The target was a PIN family toxin component of a toxin-antitoxin system from a Verrucomicrobiota bacterium.

Target sequence: MKRVVCDTNVILSGMLWNGAPRQVLARIEQGKHNLFTSRVLLEELDRVLRYSKFITIFGKAGLGRRDVLRWMVRNSTIVMAKPLDRPVVLADPSDDCVLACAVSASAEAVVSGDKHLLAIHSFRGIPILTTGRFLAVR

Starting antibody Fv, with VH and VL each numbered sequentially: VH: EVKLVESGGGLVKLGGSLKLSCAASGFTLSDYLTSWVRQTPEKRLELVAAIDPESGEKYYPDTVKGLFTISRDNAKNTLYLQMSRLKSEDTALYYCTRGDESSIAEYAMAYWGQGTSVTVSS VL: DIVLTQSTSSLSASLGDRVTITCRASQDVHSELSWYQQRPDGTVKLLIYYSKILQSGVPSRFSGSGSGTDYSLTITNLEQEDIATYFCQQTADGPSWTFGGGTKLEIK

This is the structural model for those sequences.
């Protein structure tokens, strides 16, 4: 059983489109991975879902902001994430919240589509993987 | 510090009217969902009115629709509940409530006042 | 209206115990369920929202779980200040946003 954290883009892409992000979410729904999140990450997801472009895209898909949040709460374990001691991803502070959650959850992987996170490769022994690479690992 | 102080409760005759007030401090009323929740003598909790901060839309359960009116005075930062044609089942402790800072908790009531008591006599 | 049933109206436990309080909804509330603590003096606090998310300032010995129609609140390492009545509330279907009947917790 793998303990995993997904960034916001993986969640959004998996809810909207067919492809590797969707397959990651399906494996979580099937219980093959234990998805971890934090209050801060859920608040970020909610904030992004309120952007007009995502309201439009999700509306065309027949989904609303509440459907995505309901999925997250149903399919994840909430941890109390301690902030990192110092900034790691200066270009995008929200990426530090992903890393903080992963450390607090003792995650075995971070699954991300974010170039800044992926450029780190691993953080405190936790690999940062694309959805495709994550699915290729047993 | 978020604070909610209810007033205006008391003894009222069957069929009468009463206006409750909730003085808010530490936040701007119109920025948050605010509501009135009552606790009956049987200790059951019932929402009786709410007002949405973004739309200003007012919500009432069927039990009080057309009888109770929620309103706010933004200049005084005060929420009101106007109650009309009061019945014995309206006897309760009336709480003023405010929603959470987080929009995820849309209708969860993060802050509560101490309540003001309404007794409807026959 | 969605009916919330807290099947246990009163519950006694010892200090340090683990306690679980249940709430069943008459239909799916999609995890949009909150838990409140009402102390004997009438003070009410939000503990948990969205079935699992701990409110700021609430001790981590409180946790929530469940999905669909079945939800629970768990208190570990029970303390004296936990003497209260606990209410669930659904926020899935308004305008009533109904509450459960409450579970009174006493320390024996």
């Amino acid at each position: 059983m793998k303990r995993v954290v997904c960034d916001t883009n993986v969640i959004l892409s998996g809810m909207l489109w067919n492809g590797a992000p969707r397959q990651v979410l399906a494996r979580i729904e099937q219980g093959k991975h234990n998805l971890f999140t934090s209050r801060v990450l859920l608040e970020e997801l909610d904030r992004v879902l309120r952007y007009s472009k995502f309201i439009t895209i999700f509306g065309k898909a027949g989904l609303g902001r509440r459907d995505v949040l309901r999925w997250m709460v149903r399919n994840s374990t909430i941890v109390m994430a301690k902030p990192l001691d110092r900034p790691v991803v200066l270009a995008d502070p929200s990426d530090d919240c992903v890393l903080a959650c992963a450390v607090s959850a003792s995650a075995e992987a971070v699954v991300s589509g974010d170039k800044h996170l992926l450029a780190i490769h691993s953080f405190r022994g936790i690999p940062i993987l694309t959805t495709g690479r994550f699915l290729a690992v047993r | 510090e978020v604070k909610l102080v209810e007033s205006g409760g008391g003894l009222v005759k069957l069929g009468g009217s009463l206006k409750l007030s909730c003085a808010a401090s530490g936040f701007t009323l119109s920025d948050y969902l605010t509501s009135w929740v009552r606790q009956t003598p049987e200790k059951r909790l019932e929402l009786v009115a709410a007002i949405d901060p973004e739309s200003g839309e007012k919500y009432y359960p069927d039990t009080v629709k057309g009888l109770f009116t929620i309103s706010r005075d933004n200049a005084k930062n005060t929420l009101y509940l106007q109650m009309s044609r009061l019945k014995s089942e309206d006897t309760a402790l009336y709480y003023c409530t405010r929603g959470d800072e987080s929009s995820i908790a849309e209708y969860a009531m993060a802050y509560w006042g101490q309540g003001t008591s309404v007794t409807v006599s026959s | 209206d969605i009916v919330l049933t807290q099947s246990t109206s009163s519950l006694s436990a010892s200090l340090g115990d683990r306690v679980t309080i249940t709430c069943r909804a008459s239909q799916d509330v999609h995890s949009e369920l909150s838990w409140y603590q009402q102390r004997p003096d009438g003070t009410v606090k939000l503990l948990i929202y969205y079935s699992k998310i701990l409110q700021s300032g609430v001790p981590s010995r409180f946790s929530g779980s469940g999905s669909g129609t079945d939800y629970s609140l768990t208190i570990t390492n029970l303390e004296q200040e936990d003497i209260a009545t606990y209410f669930c509330q659904q926020t899935a279907d308004g305008p009533s946003w109904t509450f459960g009947g409450g579970t009174k917790l006493e320390i024996k």

All structures and effects described here were computed rather than measured, with each effect judged by comparing predicted interfaces.

VL Leu54→Ile was predicted to be neutral, and the starting design was retained. The leucine, in CDR-L2, had only grazed target Arg39 and Met80, and its branched isomer made no steady contact, so little was at stake in the exchange.

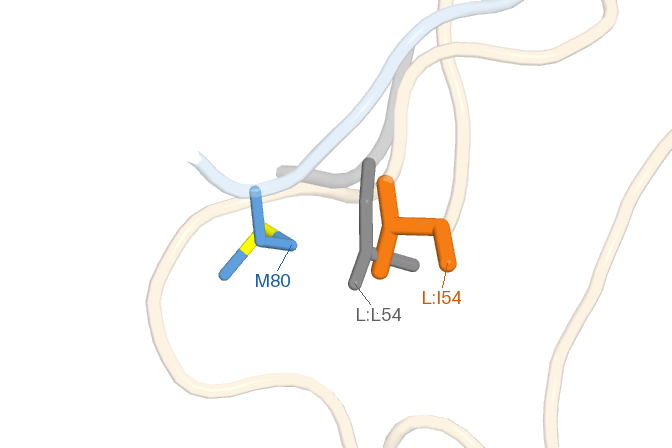
VL Leu54→Ile near target Met80, with the old side chain in gray, the new one in orange and the target in blue. In every panel, a dashed line is a polar contact in that particular model; the text follows the consensus of the predictions, so the two can differ.

VH Ser102→Gly ranked higher and became the best design so far. The CDR-H3 serine had been in marginal contact with target Glu43. Glycine made no lasting contact, and nearby VH Ile104 stopped packing against Glu43. These contacts did not explain the gain, although glycine's backbone freedom may have let the loop settle differently.

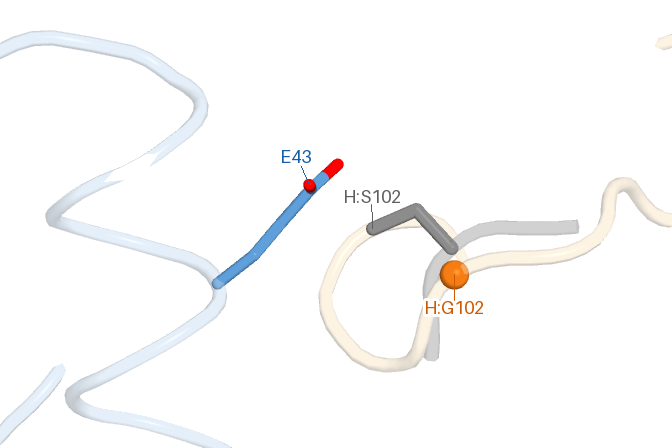
VH Ser102→Gly beside target Glu43.

With VL Glu32→Gln, predicted binding was far weaker, and the mutation was discarded. This CDR-L1 glutamate had formed salt bridges with Arg66 and Arg70, a turn apart on a target helix, whereas the variant could not be placed reliably on the target. Glutamine preserves the size of glutamate and can still form hydrogen bonds, which pointed to the negative charge as the property that mattered.

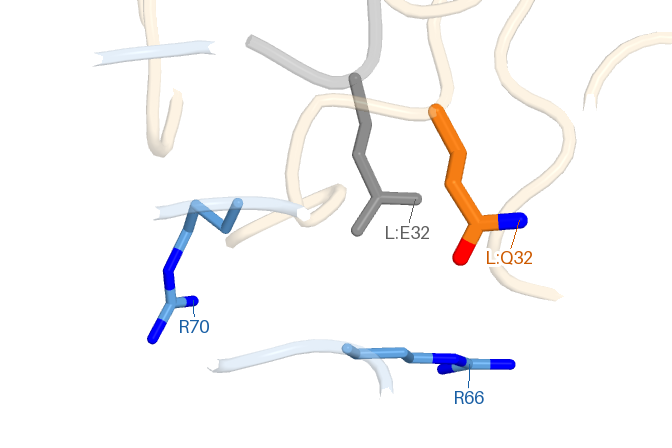
VL Glu32→Gln with target Arg66 and Arg70.

The variant VH Glu106→Ala/VL Ser31→Arg ranked far lower and was dropped. VH Glu106 in CDR-H3 had been paired with target Arg50, while VL Ser31 in CDR-L1 had just reached target Val73. After the change, no binding mode was predicted with confidence. Removing an acid and adding a base both made the binder more positive against an arginine-rich surface, a plausible cause that could not be assigned to either mutation alone.

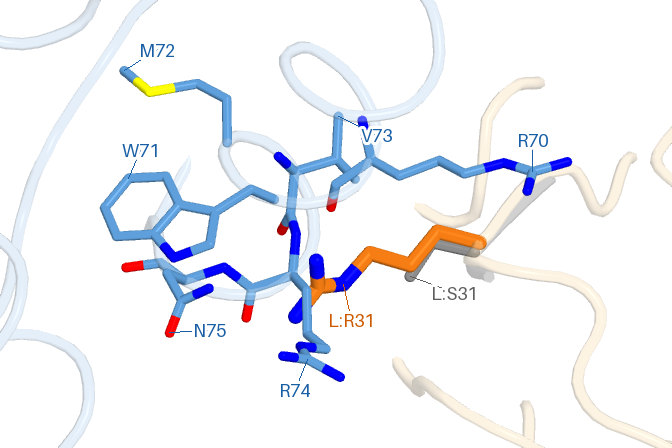
VL Ser31→Arg, overlaid on the earlier design's pose, with target residues Arg70 through Asn75.

VL Glu32→Ala/Ile53→Asn was predicted to destabilize the complex severely and was not kept. Alanine could not form the salt bridges to target Arg66 and Arg70, and asparagine put a polar amide where the CDR-L2 isoleucine had rested against target Arg39 and Ile78. The binder's placement became uncertain. Given the earlier glutamine result, losing the charge at VL position 32 may have been enough, leaving the effect of asparagine unknown.

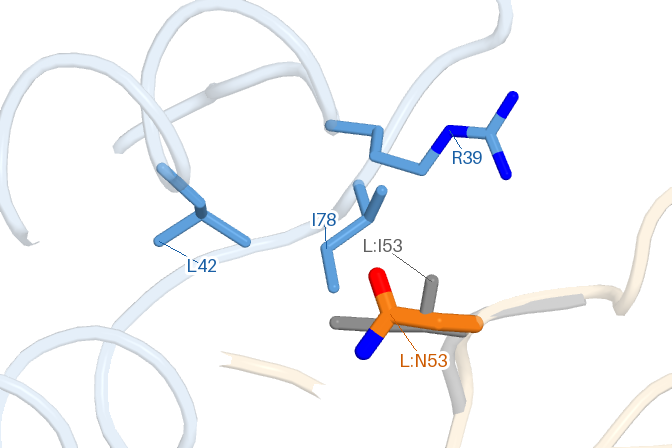
VL Ile53→Asn, superimposed on the earlier design's pose, with target Arg39, Leu42 and Ile78.

A variant carrying VH Ile104→Lys/VL His30→Glu was predicted to bind much more weakly and was set aside. The isoleucine had made a hydrophobic contact with target Leu42, and the CDR-L1 histidine had lain against target Arg70. No dependable arrangement emerged for their replacements. Glutamate near an arginine might seem favorable, but any benefit could have been outweighed by placing a charged lysine against a leucine. The two effects were not separated.

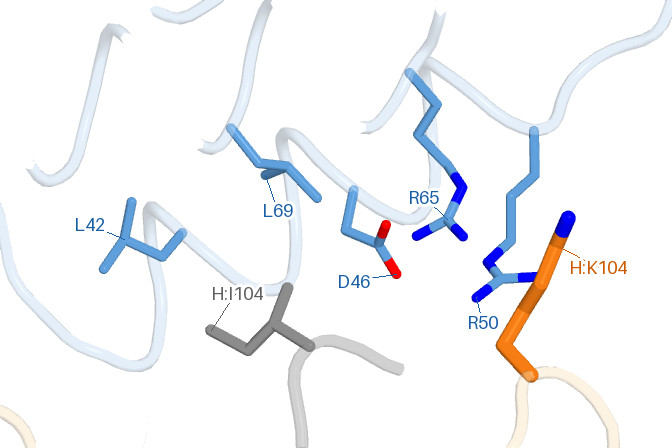
VH Ile104→Lys, laid onto the earlier design's pose, among target Leu42, Asp46, Arg50, Arg65 and Leu69.

VH Ile104→Val/Glu106→Pro left predicted binding about the same, so the best design so far stood. Valine kept the contact with target Leu42 and also packed against Asp46, while proline gave up the salt bridge to target Arg50. Elsewhere, VH Ser103 lost its hydrogen bond to target Asp46, and VL Tyr50 gained packing against target Leu69. The new packing may have offset the polar losses, and the VH Glu106 salt bridge appeared dispensable in this setting.

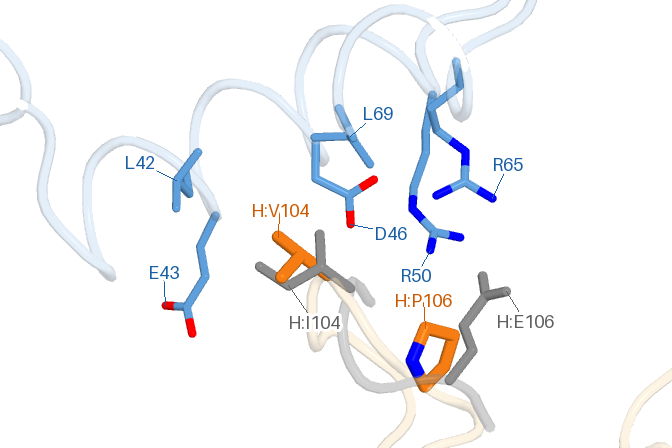
VH Ile104→Val/Glu106→Pro with target Leu42, Glu43, Asp46, Arg50, Arg65 and Leu69.

VH Ser103→Ile/Ile104→Val was predicted to be strongly deleterious and was rejected. The original residues had supplied a hydrogen bond to target Asp46 and packing against target Leu42, respectively, and the variant had no well-defined position on the target. Because valine had been tolerated in the preceding variant, suspicion fell on VH Ile103. That variant had also lost the hydrogen bond without a net penalty, so a bulky, nonpolar group beside the aspartate seemed a likelier problem than the missing hydroxyl alone.

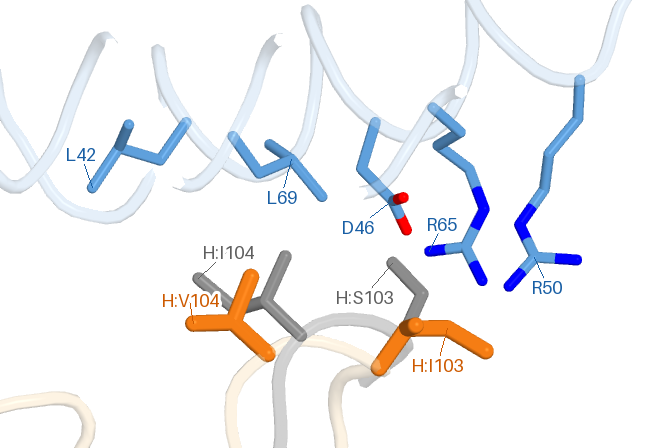
VH Ser103→Ile/Ile104→Val with target Leu42, Asp46, Arg50, Arg65 and Leu69.

VL Leu54→Gly/Ser56→Gln ranked about level with the best design so far and was not carried forward. Both original CDR-L2 residues had brushed target Arg39. Glycine now formed a hydrogen bond to it through its backbone, glutamine remained peripheral, and VL Tyr50 gained packing against target Arg70. Added contacts thus did not necessarily translate into stronger predicted binding.

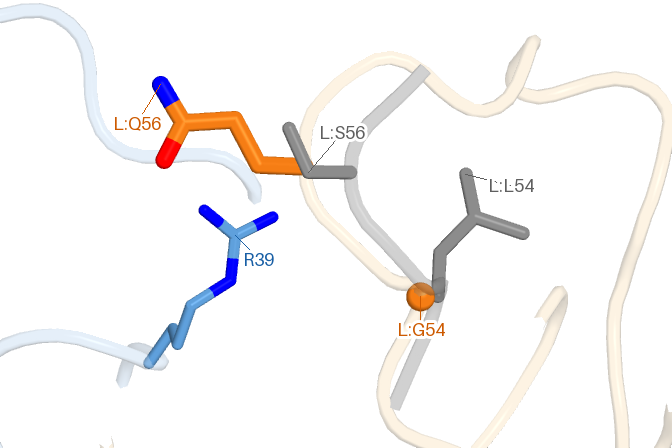
VL Leu54→Gly/Ser56→Gln beside target Arg39.

VH Glu54→Gln/VL Leu54→Ile was predicted to stabilize the complex, and both mutations were carried forward. Neither residue at VH position 54, in CDR-H2, contacted the target steadily, and VL Ile54 only skimmed target Arg39, as leucine had. VL Tyr50 gained packing against target Arg70, but this had also happened in the neutral variant just before, so the contacts offered no clear explanation. The VL mutation had been neutral alone in the starting design, which suggested a role for the VH mutation or the combination without establishing one.

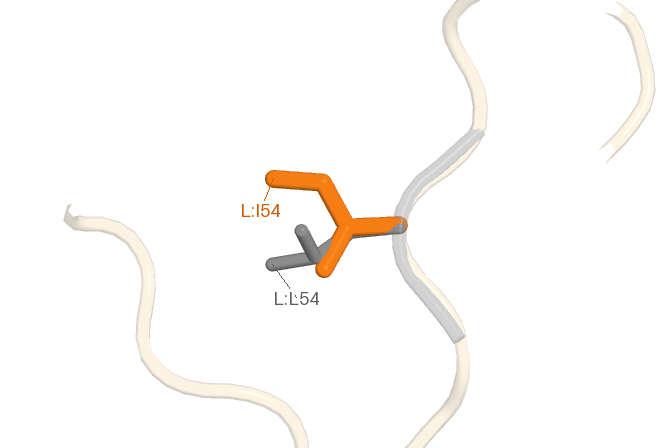
VL Leu54→Ile, with no target residue near enough to be drawn.

VL His30→Tyr/Thr91→Tyr ranked far lower and was discarded. VL Tyr30 packed against target Arg70 as histidine had, and VL Tyr91 in CDR-L3 preserved the hydrogen bond from its backbone to target Arg66. The visible loss lay elsewhere, in the packing of VL Tyr50 against Arg70. The larger rings may have crowded the region around the two arginines, although the contacts alone hardly accounted for so large a decline.

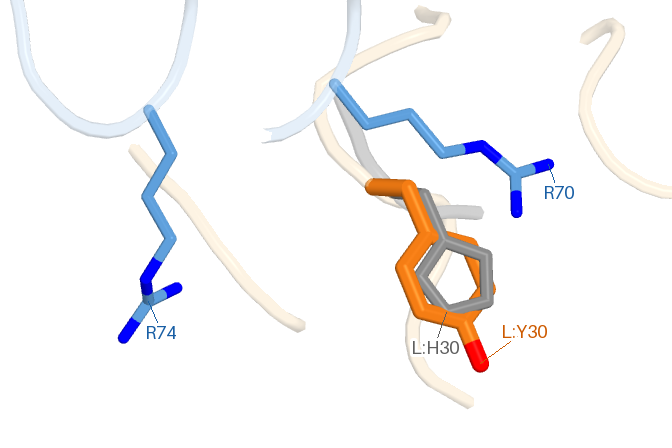
VL His30→Tyr with target Arg70 and Arg74.

With VH Gly102→Ser/VL Ser31→Leu, predicted binding was stronger, and this variant became the best design so far. Where VL Ser31 had scarcely reached target Val73, leucine packed against both Val73 and Arg74, as suits a longer nonpolar side chain. The restored VH Ser102 packed against target Glu43 and formed a hydrogen bond to it, replacing glycine's faint contacts with Glu43 and Asp46. VL Tyr50 also gained a hydrogen bond to the backbone of target Arg70, while VH Asp100 lost a salt bridge to target Arg39. Since removing this same VH serine had helped earlier, leucine was the more plausible source of the gain, but the serine was now better engaged and may have contributed.

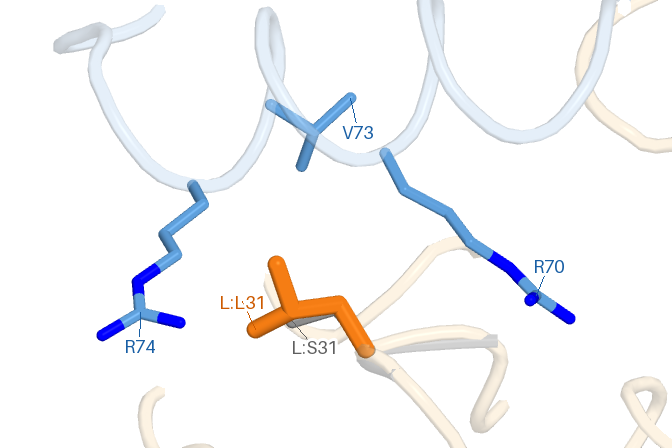
VL Ser31→Leu with target Arg70, Val73 and Arg74.

VL Leu31→Phe/Lys52→Glu was predicted to bind far more weakly and was not retained. Leucine had covered target Val73 and Arg74. The CDR-L2 lysine had formed hydrogen bonds to the backbone of target Val73 and Ser76 while packing against Val73 and Ile78. With both replaced, the prediction did not settle on a credible complex. Lysine can donate hydrogen bonds to carbonyls exposed at the end of a helix, which glutamate cannot, though a poor fit of the phenylalanine ring was also possible.

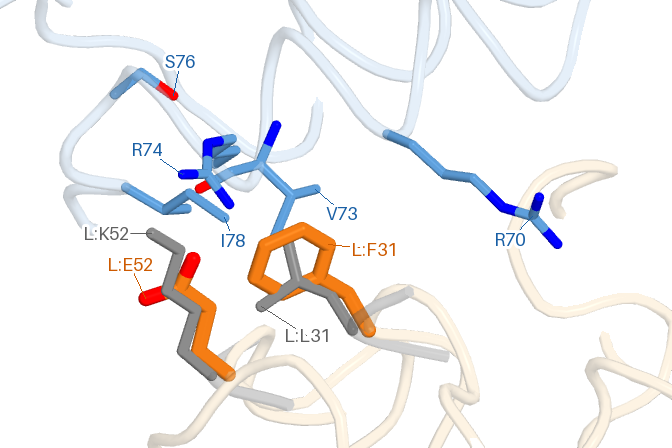
VL Leu31→Phe/Lys52→Glu with target Arg70, Val73, Arg74, Ser76 and Ile78.

VL Ala92→Arg was predicted to be highly deleterious, and alanine was kept. The small CDR-L3 residue had sat at the fringe of target Arg66 and Arg70. Arginine made a hydrogen bond to Arg66 through its backbone but brought a positive charge close to Arg70. VL Tyr50 lost its hydrogen bond to the Arg70 backbone, and VH Ile104 lost contact with target Leu69. Charge repulsion probably unsettled the interface beyond the mutated site.

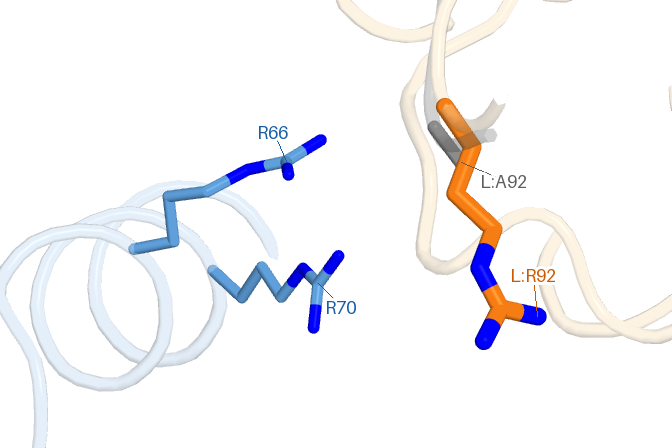
VL Ala92→Arg with target Arg66 and Arg70.

VH Ile104→Leu/VL Ile53→Phe ranked much lower and was rejected. Leucine retained the isoleucine's contacts with target Leu42 and Leu69 but not those with Glu43 and Asp46. Phenylalanine packed against target Leu42, Val73 and Ile78, where VL Ile53 had made only slight contact with Leu42 and Ile78. Meanwhile, VL Tyr50 lost its packing against target Leu69 and Arg70 and its hydrogen bond to the Arg70 backbone. The new ring may have gained its contacts at the tyrosine's expense, although the altered branching at VH position 104 could also have been responsible.

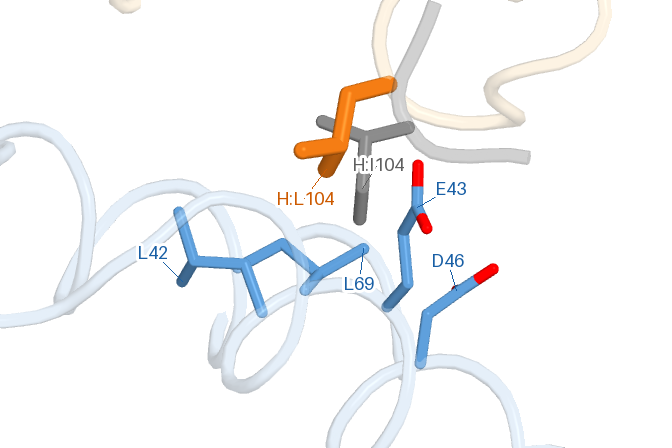
VH Ile104→Leu with target Leu42, Glu43, Asp46 and Leu69.

VL Glu32→Tyr was predicted to destabilize the complex greatly and was not adopted. The salt bridges to target Arg66 and Arg70 gave way to glancing contacts, and VL Tyr50 no longer packed against target Leu69 or Arg70. An aromatic ring can stack on arginine, but here it appeared to be no substitute for a carboxylate, in agreement with the glutamine and alanine variants.

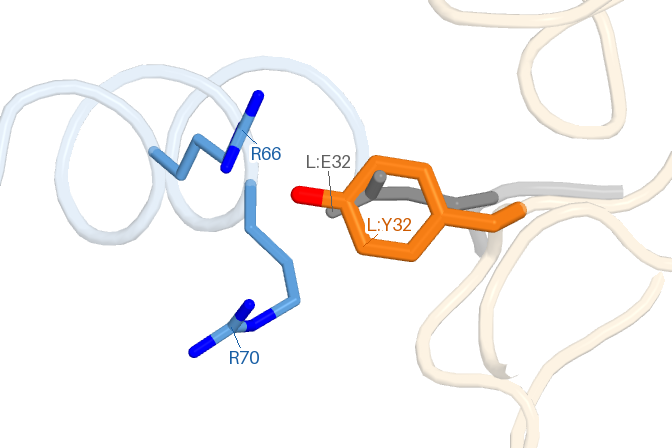
VL Glu32→Tyr with target Arg66 and Arg70.

The best design overall carried VH Glu54→Gln/VL Ser31→Leu/VL Leu54→Ile, with VH position 102 returned to its original serine. It ranked far higher than the starting design, and its interface was predicted with confidence.

Final sequence: VH: EVKLVESGGGLVKLGGSLKLSCAASGFTLSDYLTSWVRQTPEKRLELVAAIDPQSGEKYYPDTVKGLFTISRDNAKNTLYLQMSRLKSEDTALYYCTRGDESSIAEYAMAYWGQGTSVTVSS VL: DIVLTQSTSSLSASLGDRVTITCRASQDVHLELSWYQQRPDGTVKLLIYYSKIIQSGVPSRFSGSGSGTDYSLTITNLEQEDIATYFCQQTADGPSWTFGGGTKLEIK

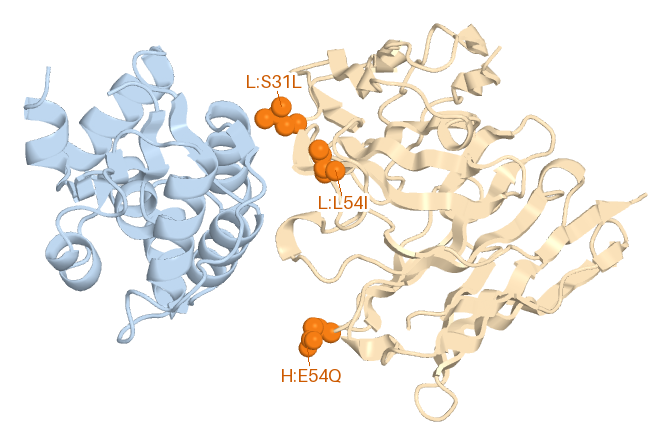
The whole final complex, with the target in pale blue, the binder in pale orange and the side chains that differ from the start as orange spheres.

Taken together, the predictions favored a binder that met the target's helical arginines with negative charge and covered the adjacent nonpolar surface with moderately sized side chains. The clearest preference was for glutamate at VL position 32, bridging target Arg66 and Arg70. VH Glu106 paired similarly with target Arg50 and Arg65, although it was replaceable in one combination. Aliphatic residues suited VL position 31, where leucine met target Val73 and Arg74, and VH position 104, where isoleucine met target Leu42 and Leu69 and valine was tolerated in one pairing.

VL Tyr50 was never mutated, but its contacts around target Leu69 and Arg70 receded in several much lower-ranked variants, suggesting that it needed room to stay in place. The favored design also kept a hydrogen-bond donor, VL Lys52, at the backbone of target Val73 and Ser76, and small polar residues, VH Ser102 and Ser103, at target Glu43 and Asp46. VL His30 and the backbone of VL Thr91 added contacts with target Arg70 and Arg66, respectively.

The predictions argued most directly against removing the charge at VL position 32 or placing arginine at VL position 92. Less certainly, because the mutations came in pairs, they disfavored positive charge at VL position 31 or VH position 104, an acid at VL position 52, a bulky hydrophobic residue at VH position 103, and larger aromatic side chains at VL positions 30, 31, 53 and 91.